The target was a pyrrolo-quinoline quinone repeat domain-containing protein from Sorangium.

Target sequence: MSEYRTTAAAPVLVAAFLGQIFGIDPVTGRVLWEHKQDGAGITSTALLITPAAIYAAALSSVTCLRYPTGELLWEVKTATHGRATLVLEGDRLFVAKQGEVECFSITGQHLWHNRFKGKGMGPVALGVPGNVAQADDKD

Starting antibody Fv, numbered sequentially along each chain: VH: QVQLVQSGAEVKKPGASVKVSCKASGYDITFSLMHWVRQAPGQGLEWMGWIFPAFNITNYAQKVQGRVTMTADTSTSTAYMDLRSLRSDDTAVYYCARQEPGKGMSVWGQGTTVTVSS VL: DIVMTQTPLSLSVTPGQPASISCKSSQSLENDLGINFFNWYLQKPGQPPQLLIYEGSKRFSGVPDRFSGSGSGTDFTLKISRVEAEDVGIYYCMQSRELPYTFGQGTKVEIK

This is the structural model for those sequences.
Amino acid sequence: MSEYRTTAAAPVLVAAFLGQIFGIDPVTGRVLWEHKQDGAGITSTALLITPAAIYAAALSSVTCLRYPTGELLWEVKTATHGRATLVLEGDRLFVAKQGEVECFSITGQHLWHNRFKGKGMGPVALGVPGNVAQADDKD
Amino acid sequence: QVQLVQSGAEVKKPGASVKVSCKASGYDITFSLMHWVRQAPGQGLEWMGWIFPAFNITNYAQKVQGRVTMTADTSTSTAYMDLRSLRSDDTAVYYCARQEPGKGMSVWGQGTTVTVSS
Amino acid sequence: DIVMTQTPLSLSVTPGQPASISCKSSQSLENDLGINFFNWYLQKPGQPPQLLIYEGSKRFSGVPDRFSGSGSGTDFTLKISRVEAEDVGIYYCMQSRELPYTFGQGTKVEIK
């Protein structure tokens, strides 16, 4: 008797805080791998996870790891510090902190930065049609 | 140790298609841009497009839009450029090139000569 | 499309003497952080191009320090402090600020 194999990769649960990123077996809770980000500080870590990559933003950095293995692909400093909102659209990663938006290529090259001078600071919601990230409303 | 090795020279007639392969070794093509650049005999360099394999995102130069397809097979570490409806002015050496993040096209294949003649 | 204009198109240099190549772009290649999306390549006879300089001034790994890049925005210069026989070939500038990426027309450097 032949069986069709499920083509979906087994999920890895990703947890991130204080500049630490963990890959976790969702069945057992065992930590499979970890990565420590440069520029972490005490702010919340923003996550954006695709089938192939993990994007994580800390106080002054953004990190791209391979999903599901946690292999570091690139890590760059952000011009703005703070709690981040992330949107990935096409070949661009948008990272917003404290009323400012930075754009990186999906390979980690810094493409532009809009400071919105004179418009204030604070959490930023980001989006395009069908792809919206709310500001970290956290608690 | 990073190396790109391309398929051999091709002679084609107008209206035919050509598919050039580019096999990578020494790195994982999944998260790098792979560019295709061509050079007609005695001429300068012309950018044709790139592929980002992880998301299967492509971008093509307008001159070849509609006639070109760039693909990648990450399991064999091989990128492909398929150019259709060939014309005599498509005669060129075709290069694949890897872009390292934050840098230019840092590794180039040896080139594949495509000759289009009746 | 961003037009890249190189001067001169041909250059004959006595071995050991300096050489200088200019490249101008029709639009600024510099972002708001001062990063220039500009590269220099060398194509030696019978070889594929090789990267020399990225971001306008950063030397790629393995490139001899006699090569230096300078400039920003729309005006860029490649200098070779002492030209050697292995430096002959065609030098191309390239912008990566916006698609489509475009090259200059090339500068042929020869030894006389």

All structures and binding outcomes here were predicted by computer rather than measured.

## Round 1

The first mutation, light-chain D32N, replaced an aspartate that lay against target H113. The variant came out behind the starting design in the prediction and was dropped. It could not be placed reliably on the target, but since asparagine is close to aspartate in size, the lost charge may have mattered.

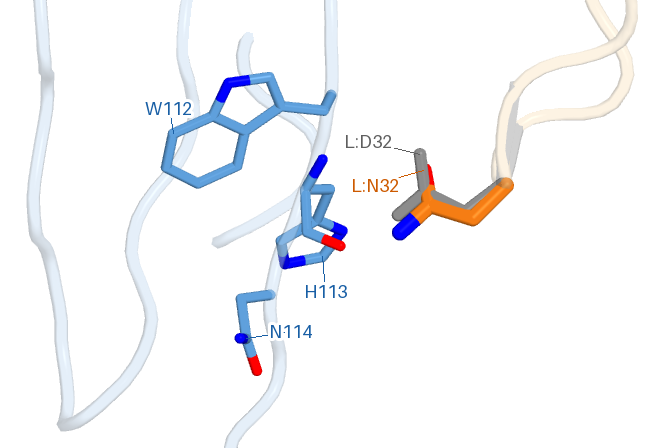
Light-chain D32N is overlaid on the earlier pose near target W112 and H113, with the old side chain gray, the new one orange and target residues blue. Dashes in these pictures mark polar contacts in a single prediction; the text follows the consensus of the predictions, so the two can differ.

## Round 2

Heavy-chain A54M lengthened a side chain that only grazed target A52. The prediction put it behind the running best. Its contacts were uncertain, though methionine may have needed more room than the site offered.

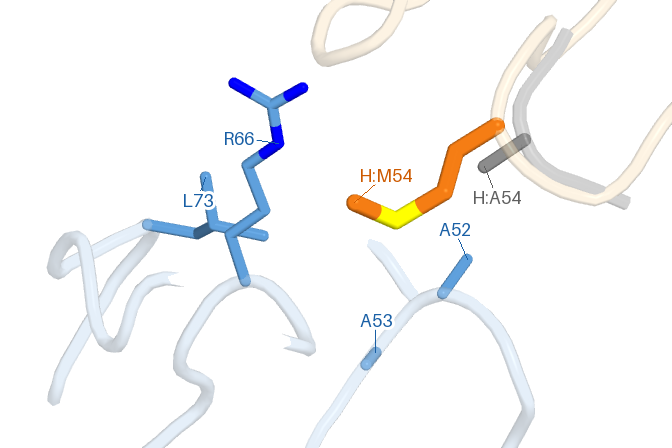
Heavy-chain A54M is shown with target A52, A53, R66 and L73.

## Round 3

Heavy-chain G102, in CDR-H3, brushed target Q109, and G102T gave it a small, branched side chain. The variant finished about level with the running best and was not kept. No dependable structure showed how the threonine sat.

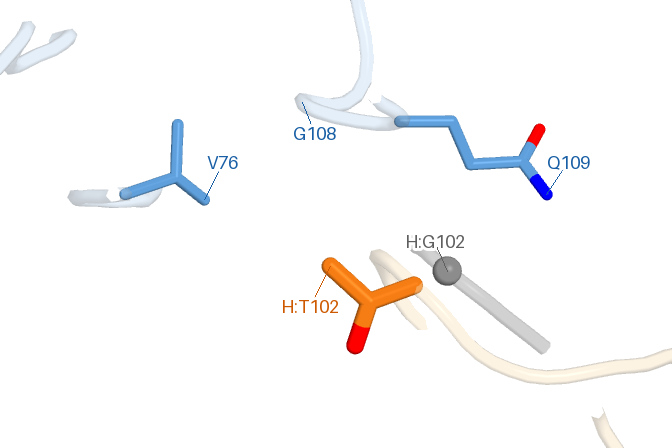
Heavy-chain G102T appears beside target G108 and Q109.

## Round 4

This round paired heavy-chain S106D, at a position with no consistent target contact, with light-chain D32S, next to target H113. Together they fell behind in the prediction, and their placement was unresolved. Losing the light-chain aspartate would fit round 1, but either mutation could have been responsible.

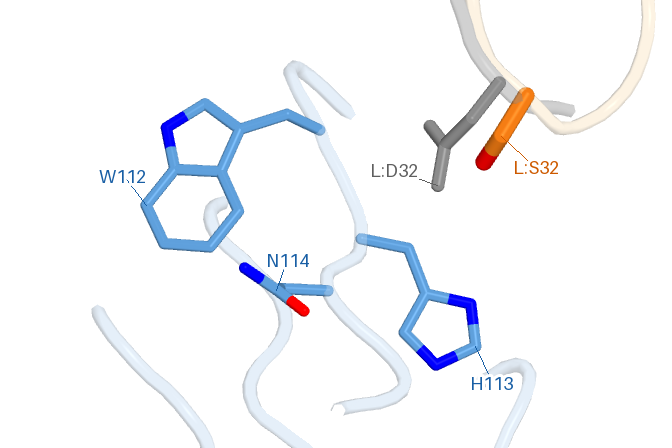
Light-chain D32S is overlaid on the earlier pose near target W112, H113 and N114.

## Round 5

Heavy-chain F55V removed a CDR-H2 ring that rested against target Y55, L88 and I106. The running best stayed ahead. The new contacts could not be assigned, but valine was probably too short to cover this hydrophobic patch.

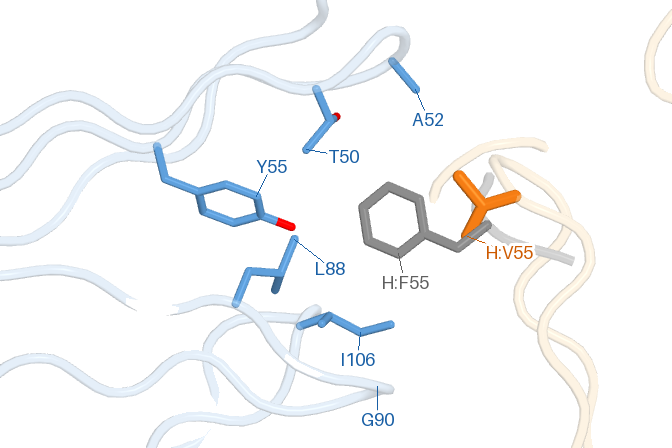
Heavy-chain F55V is laid onto the earlier pose among target Y55, L88 and I106.

## Round 6

Heavy-chain F31Y added a hydroxyl to a CDR-H1 ring nestled among target A52, A53, R66 and L73. This variant came out behind, with no trustworthy binding geometry. A hydroxyl is costly to bury without a hydrogen-bond partner, which may explain the result at this largely nonpolar site.

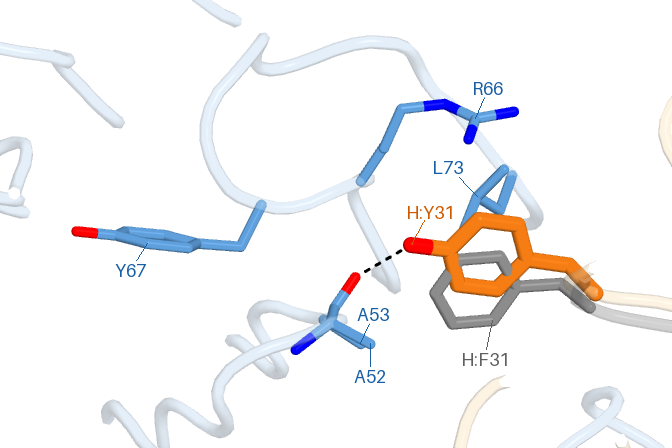
Heavy-chain F31Y is shown with target A52, A53, R66 and L73.

## Round 7

Light-chain F37H changed a CDR-L1 residue that leaned on target Q109 and L111. It trailed the running best in the prediction. The histidine's position was uncertain, but its smaller, more polar ring was plausibly a poorer partner for the target leucine.

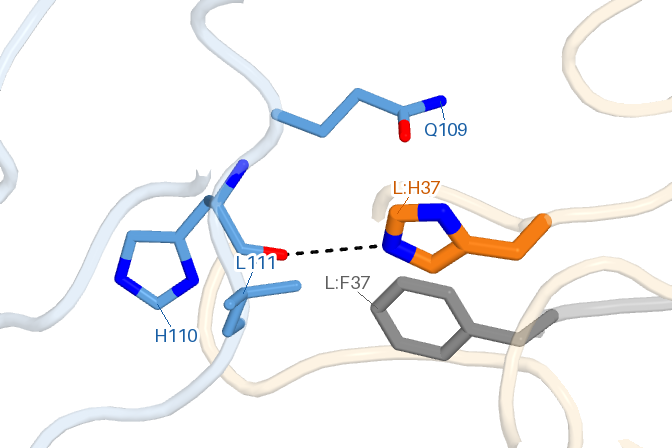
Light-chain F37H appears with target Q109, H110 and L111.

## Round 8

Light-chain L33D put a carboxylate where leucine had touched target H110. The variant came out behind, leaving the starting design as the running best. No reliable complex emerged, though the loss suggested that nonpolar surface suited this spot better than a short, charged group.

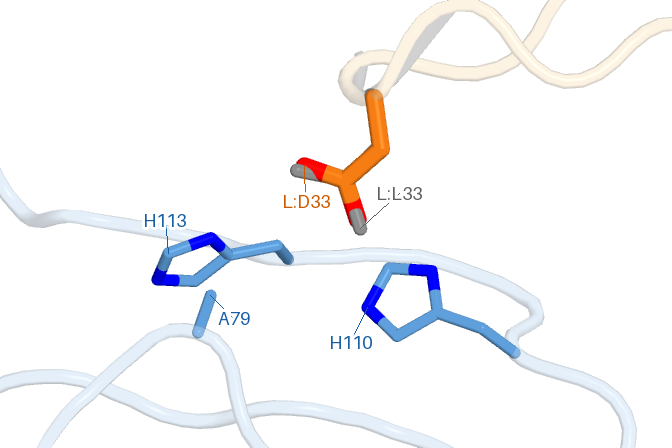
Light-chain L33D is drawn near target H110 and H113.

## Round 9

Heavy-chain L33F enlarged a CDR-H1 residue that made only glancing contact with target T107. It came out far ahead in the prediction and became the running best. The phenylalanine lay against target D91, I106 and T107, so its broad ring probably filled space that leucine had left open.

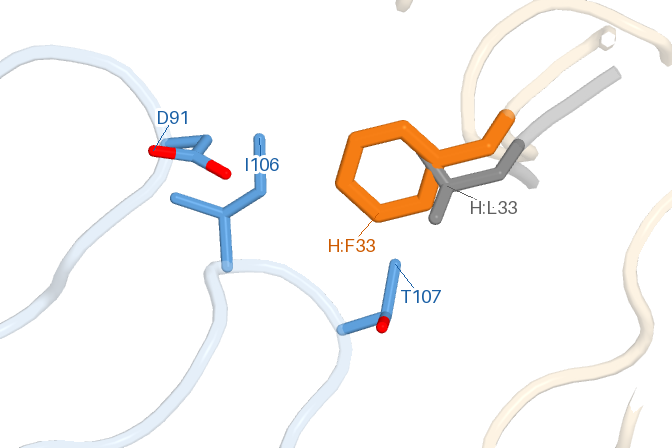
Heavy-chain L33F is shown with target D91, I106 and T107.

## Round 10

Heavy-chain G102L placed leucine where glycine skimmed target Q109. The prediction left it far behind the new running best, and its binding mode was unresolved. Threonine had been tolerated in the starting design, so the trouble may have been leucine's greater bulk rather than a strict need for glycine.

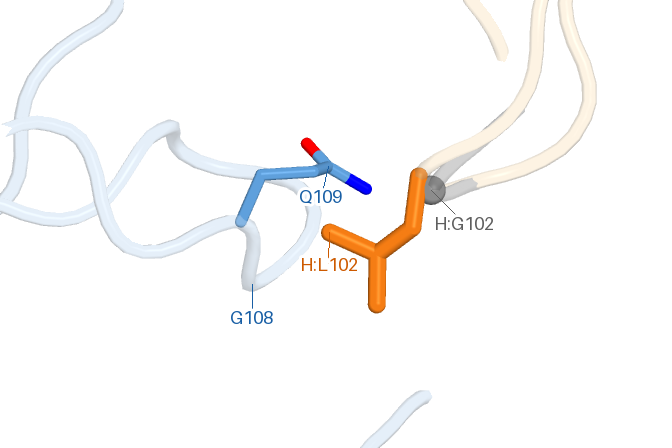
Heavy-chain G102L is overlaid on the earlier pose beside target G108 and Q109.

## Round 11

Heavy-chain I57L altered a CDR-H2 residue that now touched target G90 and D91. The variant came out ahead and was carried forward. Leucine met the same residues, so the contacts did not explain the gain. Moving the branch point away from the backbone may have eased the fit against this target loop.

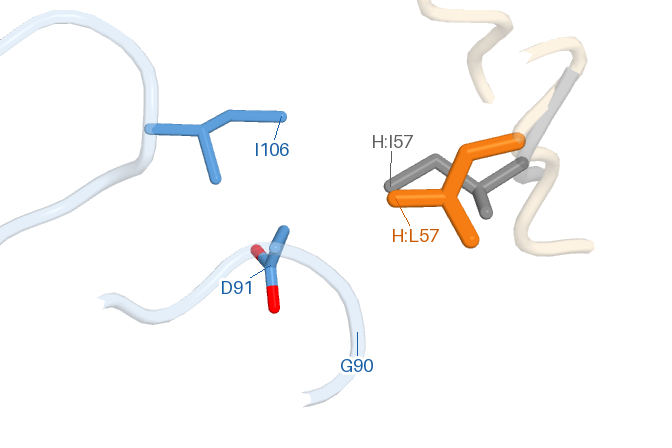
Heavy-chain I57L appears with target G90, D91 and I106.

## Round 12

Heavy-chain F31M and light-chain F37Q were made together. The heavy-chain ring had contacted target A52, A53, R66 and L73, and the light-chain ring target L111. The pair landed far behind the running best and could not be positioned with confidence. Lost aromatic packing was a likely cause, although the cost could not be divided between the mutations.

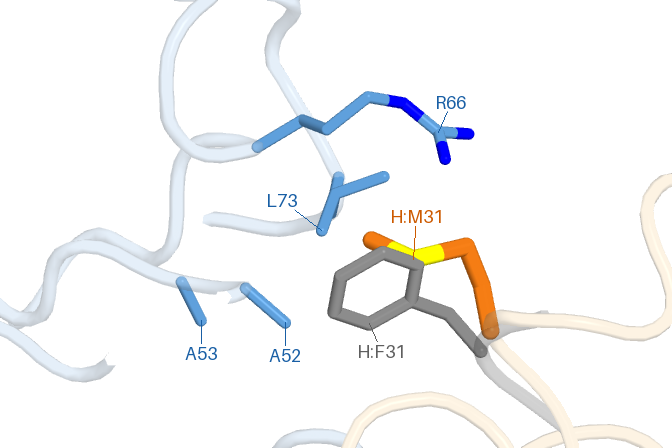
Heavy-chain F31M is laid onto the earlier pose among target A52, A53, R66 and L73.

## Round 13

Heavy-chain P101H replaced a CDR-H3 proline that sat against target T107. The running best remained far ahead in the prediction. The variant's contacts were unknown, but histidine could have both crowded the site and loosened a backbone that proline had restrained.

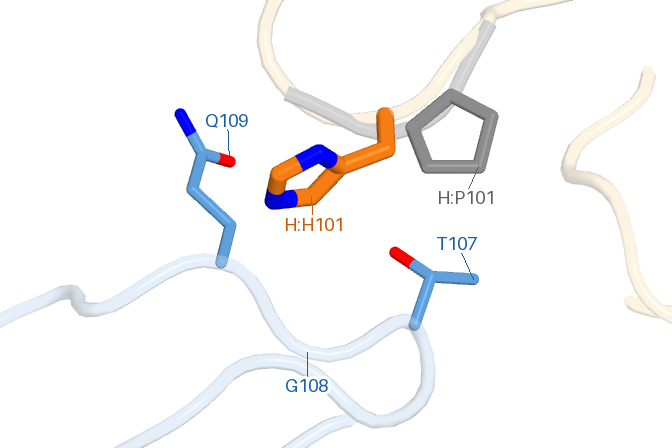
Heavy-chain P101H is overlaid on the earlier pose near target T107, G108 and Q109.

## Round 14

Heavy-chain G102P was combined with light-chain D32S. The glycine lightly touched target Q109, while the aspartate now lay against target W112 and H113 and hydrogen-bonded to the H113 backbone. The combination came out far behind, with no credible placement. Serine may have been too short to keep that bond, or proline may have distorted CDR-H3, and this round could not separate the two.

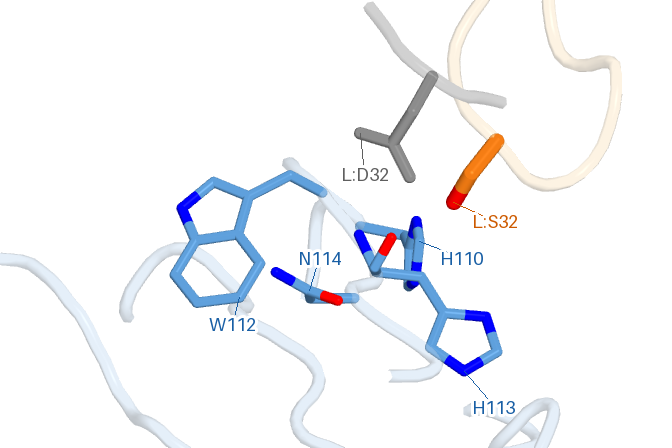
Light-chain D32S is shown with target H110, W112 and H113.

## Round 15

Light-chain L33M and L99K changed one leucine that touched target H110 and another, in CDR-L3, that had no lasting target contact. The pair moved ahead in the prediction, and both mutations entered the running best. Light-chain M33 kept the contact with target H110 and also reached H113, while light-chain K99 formed a salt bridge with target D91. Methionine's flexible reach and the new charge pairing were both plausible contributors, but neither was tested alone.

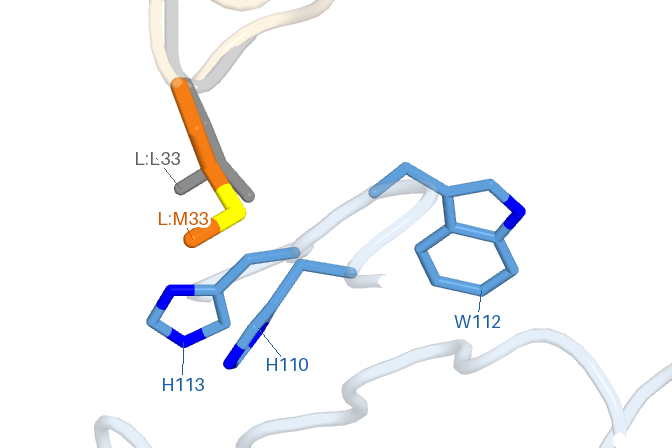
Light-chain L33M appears beside target H110, W112 and H113.

## Round 16

Heavy-chain G102L was tried on the updated running best, where glycine still only brushed target Q109. It again finished far behind, with its contacts undetermined. A large loss in both backgrounds supported the inference that this position had little room for leucine.

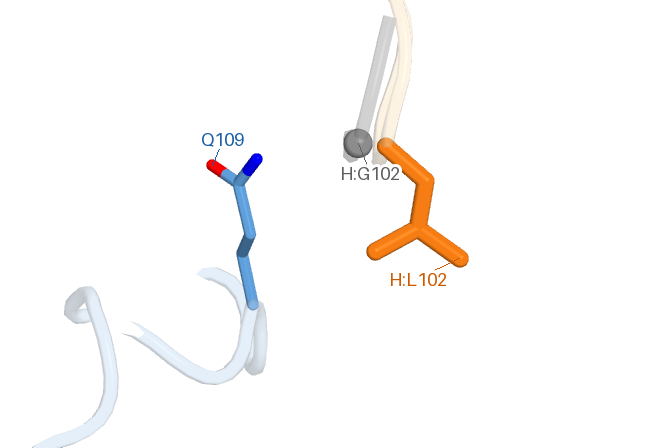
Heavy-chain G102L is laid onto the earlier pose next to target Q109.

## Round 17

Heavy-chain I29F changed a CDR-H1 residue that made no regular contact with the target. It came out ahead in the prediction and was kept. The phenylalanine did not steadily touch the target either, but its neighbors' contacts shifted. Heavy-chain T30 gained a hydrogen bond to target R66, and heavy-chain F31 traded target A52 and R66 for C64 and T107. The larger side chain probably acted indirectly, by adjusting how the loop sat.

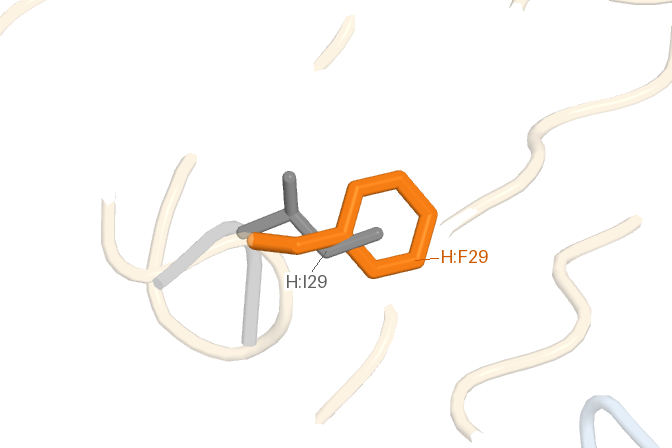
Heavy-chain I29F is shown with no target residue near enough to be drawn.

## The resulting design

The best design overall was that of round 17, which carried heavy-chain I29F, L33F and I57L with light-chain L33M and L99K. It came out far ahead of the starting design in predicted binding, and its interface was modelled with confidence.

Final sequence: VH: QVQLVQSGAEVKKPGASVKVSCKASGYDFTFSFMHWVRQAPGQGLEWMGWIFPAFNLTNYAQKVQGRVTMTADTSTSTAYMDLRSLRSDDTAVYYCARQEPGKGMSVWGQGTTVTVSS VL: DIVMTQTPLSLSVTPGQPASISCKSSQSLENDMGINFFNWYLQKPGQPPQLLIYEGSKRFSGVPDRFSGSGSGTDFTLKISRVEAEDVGIYYCMQSREKPYTFGQGTKVEIK

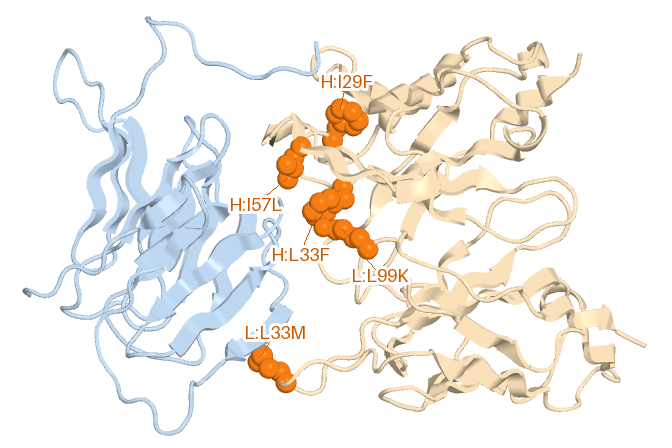
The whole final complex is shown with the target pale blue, the binder pale orange and the side chains that differ from the start as orange spheres.

Against this target, the predictions favored an aromatic heavy-chain surface centered on target I106 and T107. Heavy-chain F33 and F52 both met those residues, flanked by heavy-chain F55 against target Y55 and I106 and heavy-chain F31 against target A53, C64, L73 and T107. Heavy-chain W50 and L57 covered the target loop at G90 and D91, heavy-chain P101 rested on target T107, and heavy-chain F29 appeared to help by shaping CDR-H1.

Around this center, the favored design matched charges, with heavy-chain D28 opposite target R66 and light-chain K99 opposite target D91. Heavy-chain T30 added a hydrogen bond to target R66, and light-chain N31 and D32 bonded to the target backbone at L111 and H113. Nonpolar side chains suited light-chain positions 33 and 37, beside target H110 and L111.

The predictions disfavored shrinking heavy-chain F55, adding polarity at heavy-chain F31 or light-chain positions 33 and 37, and replacing light-chain D32 or heavy-chain P101. They also argued against bulky side chains at heavy-chain positions 54 and 102. A glancing contact did not by itself mean there was room to grow, since a larger residue came out far ahead at heavy-chain position 33, whereas leucine came out far behind at heavy-chain position 102.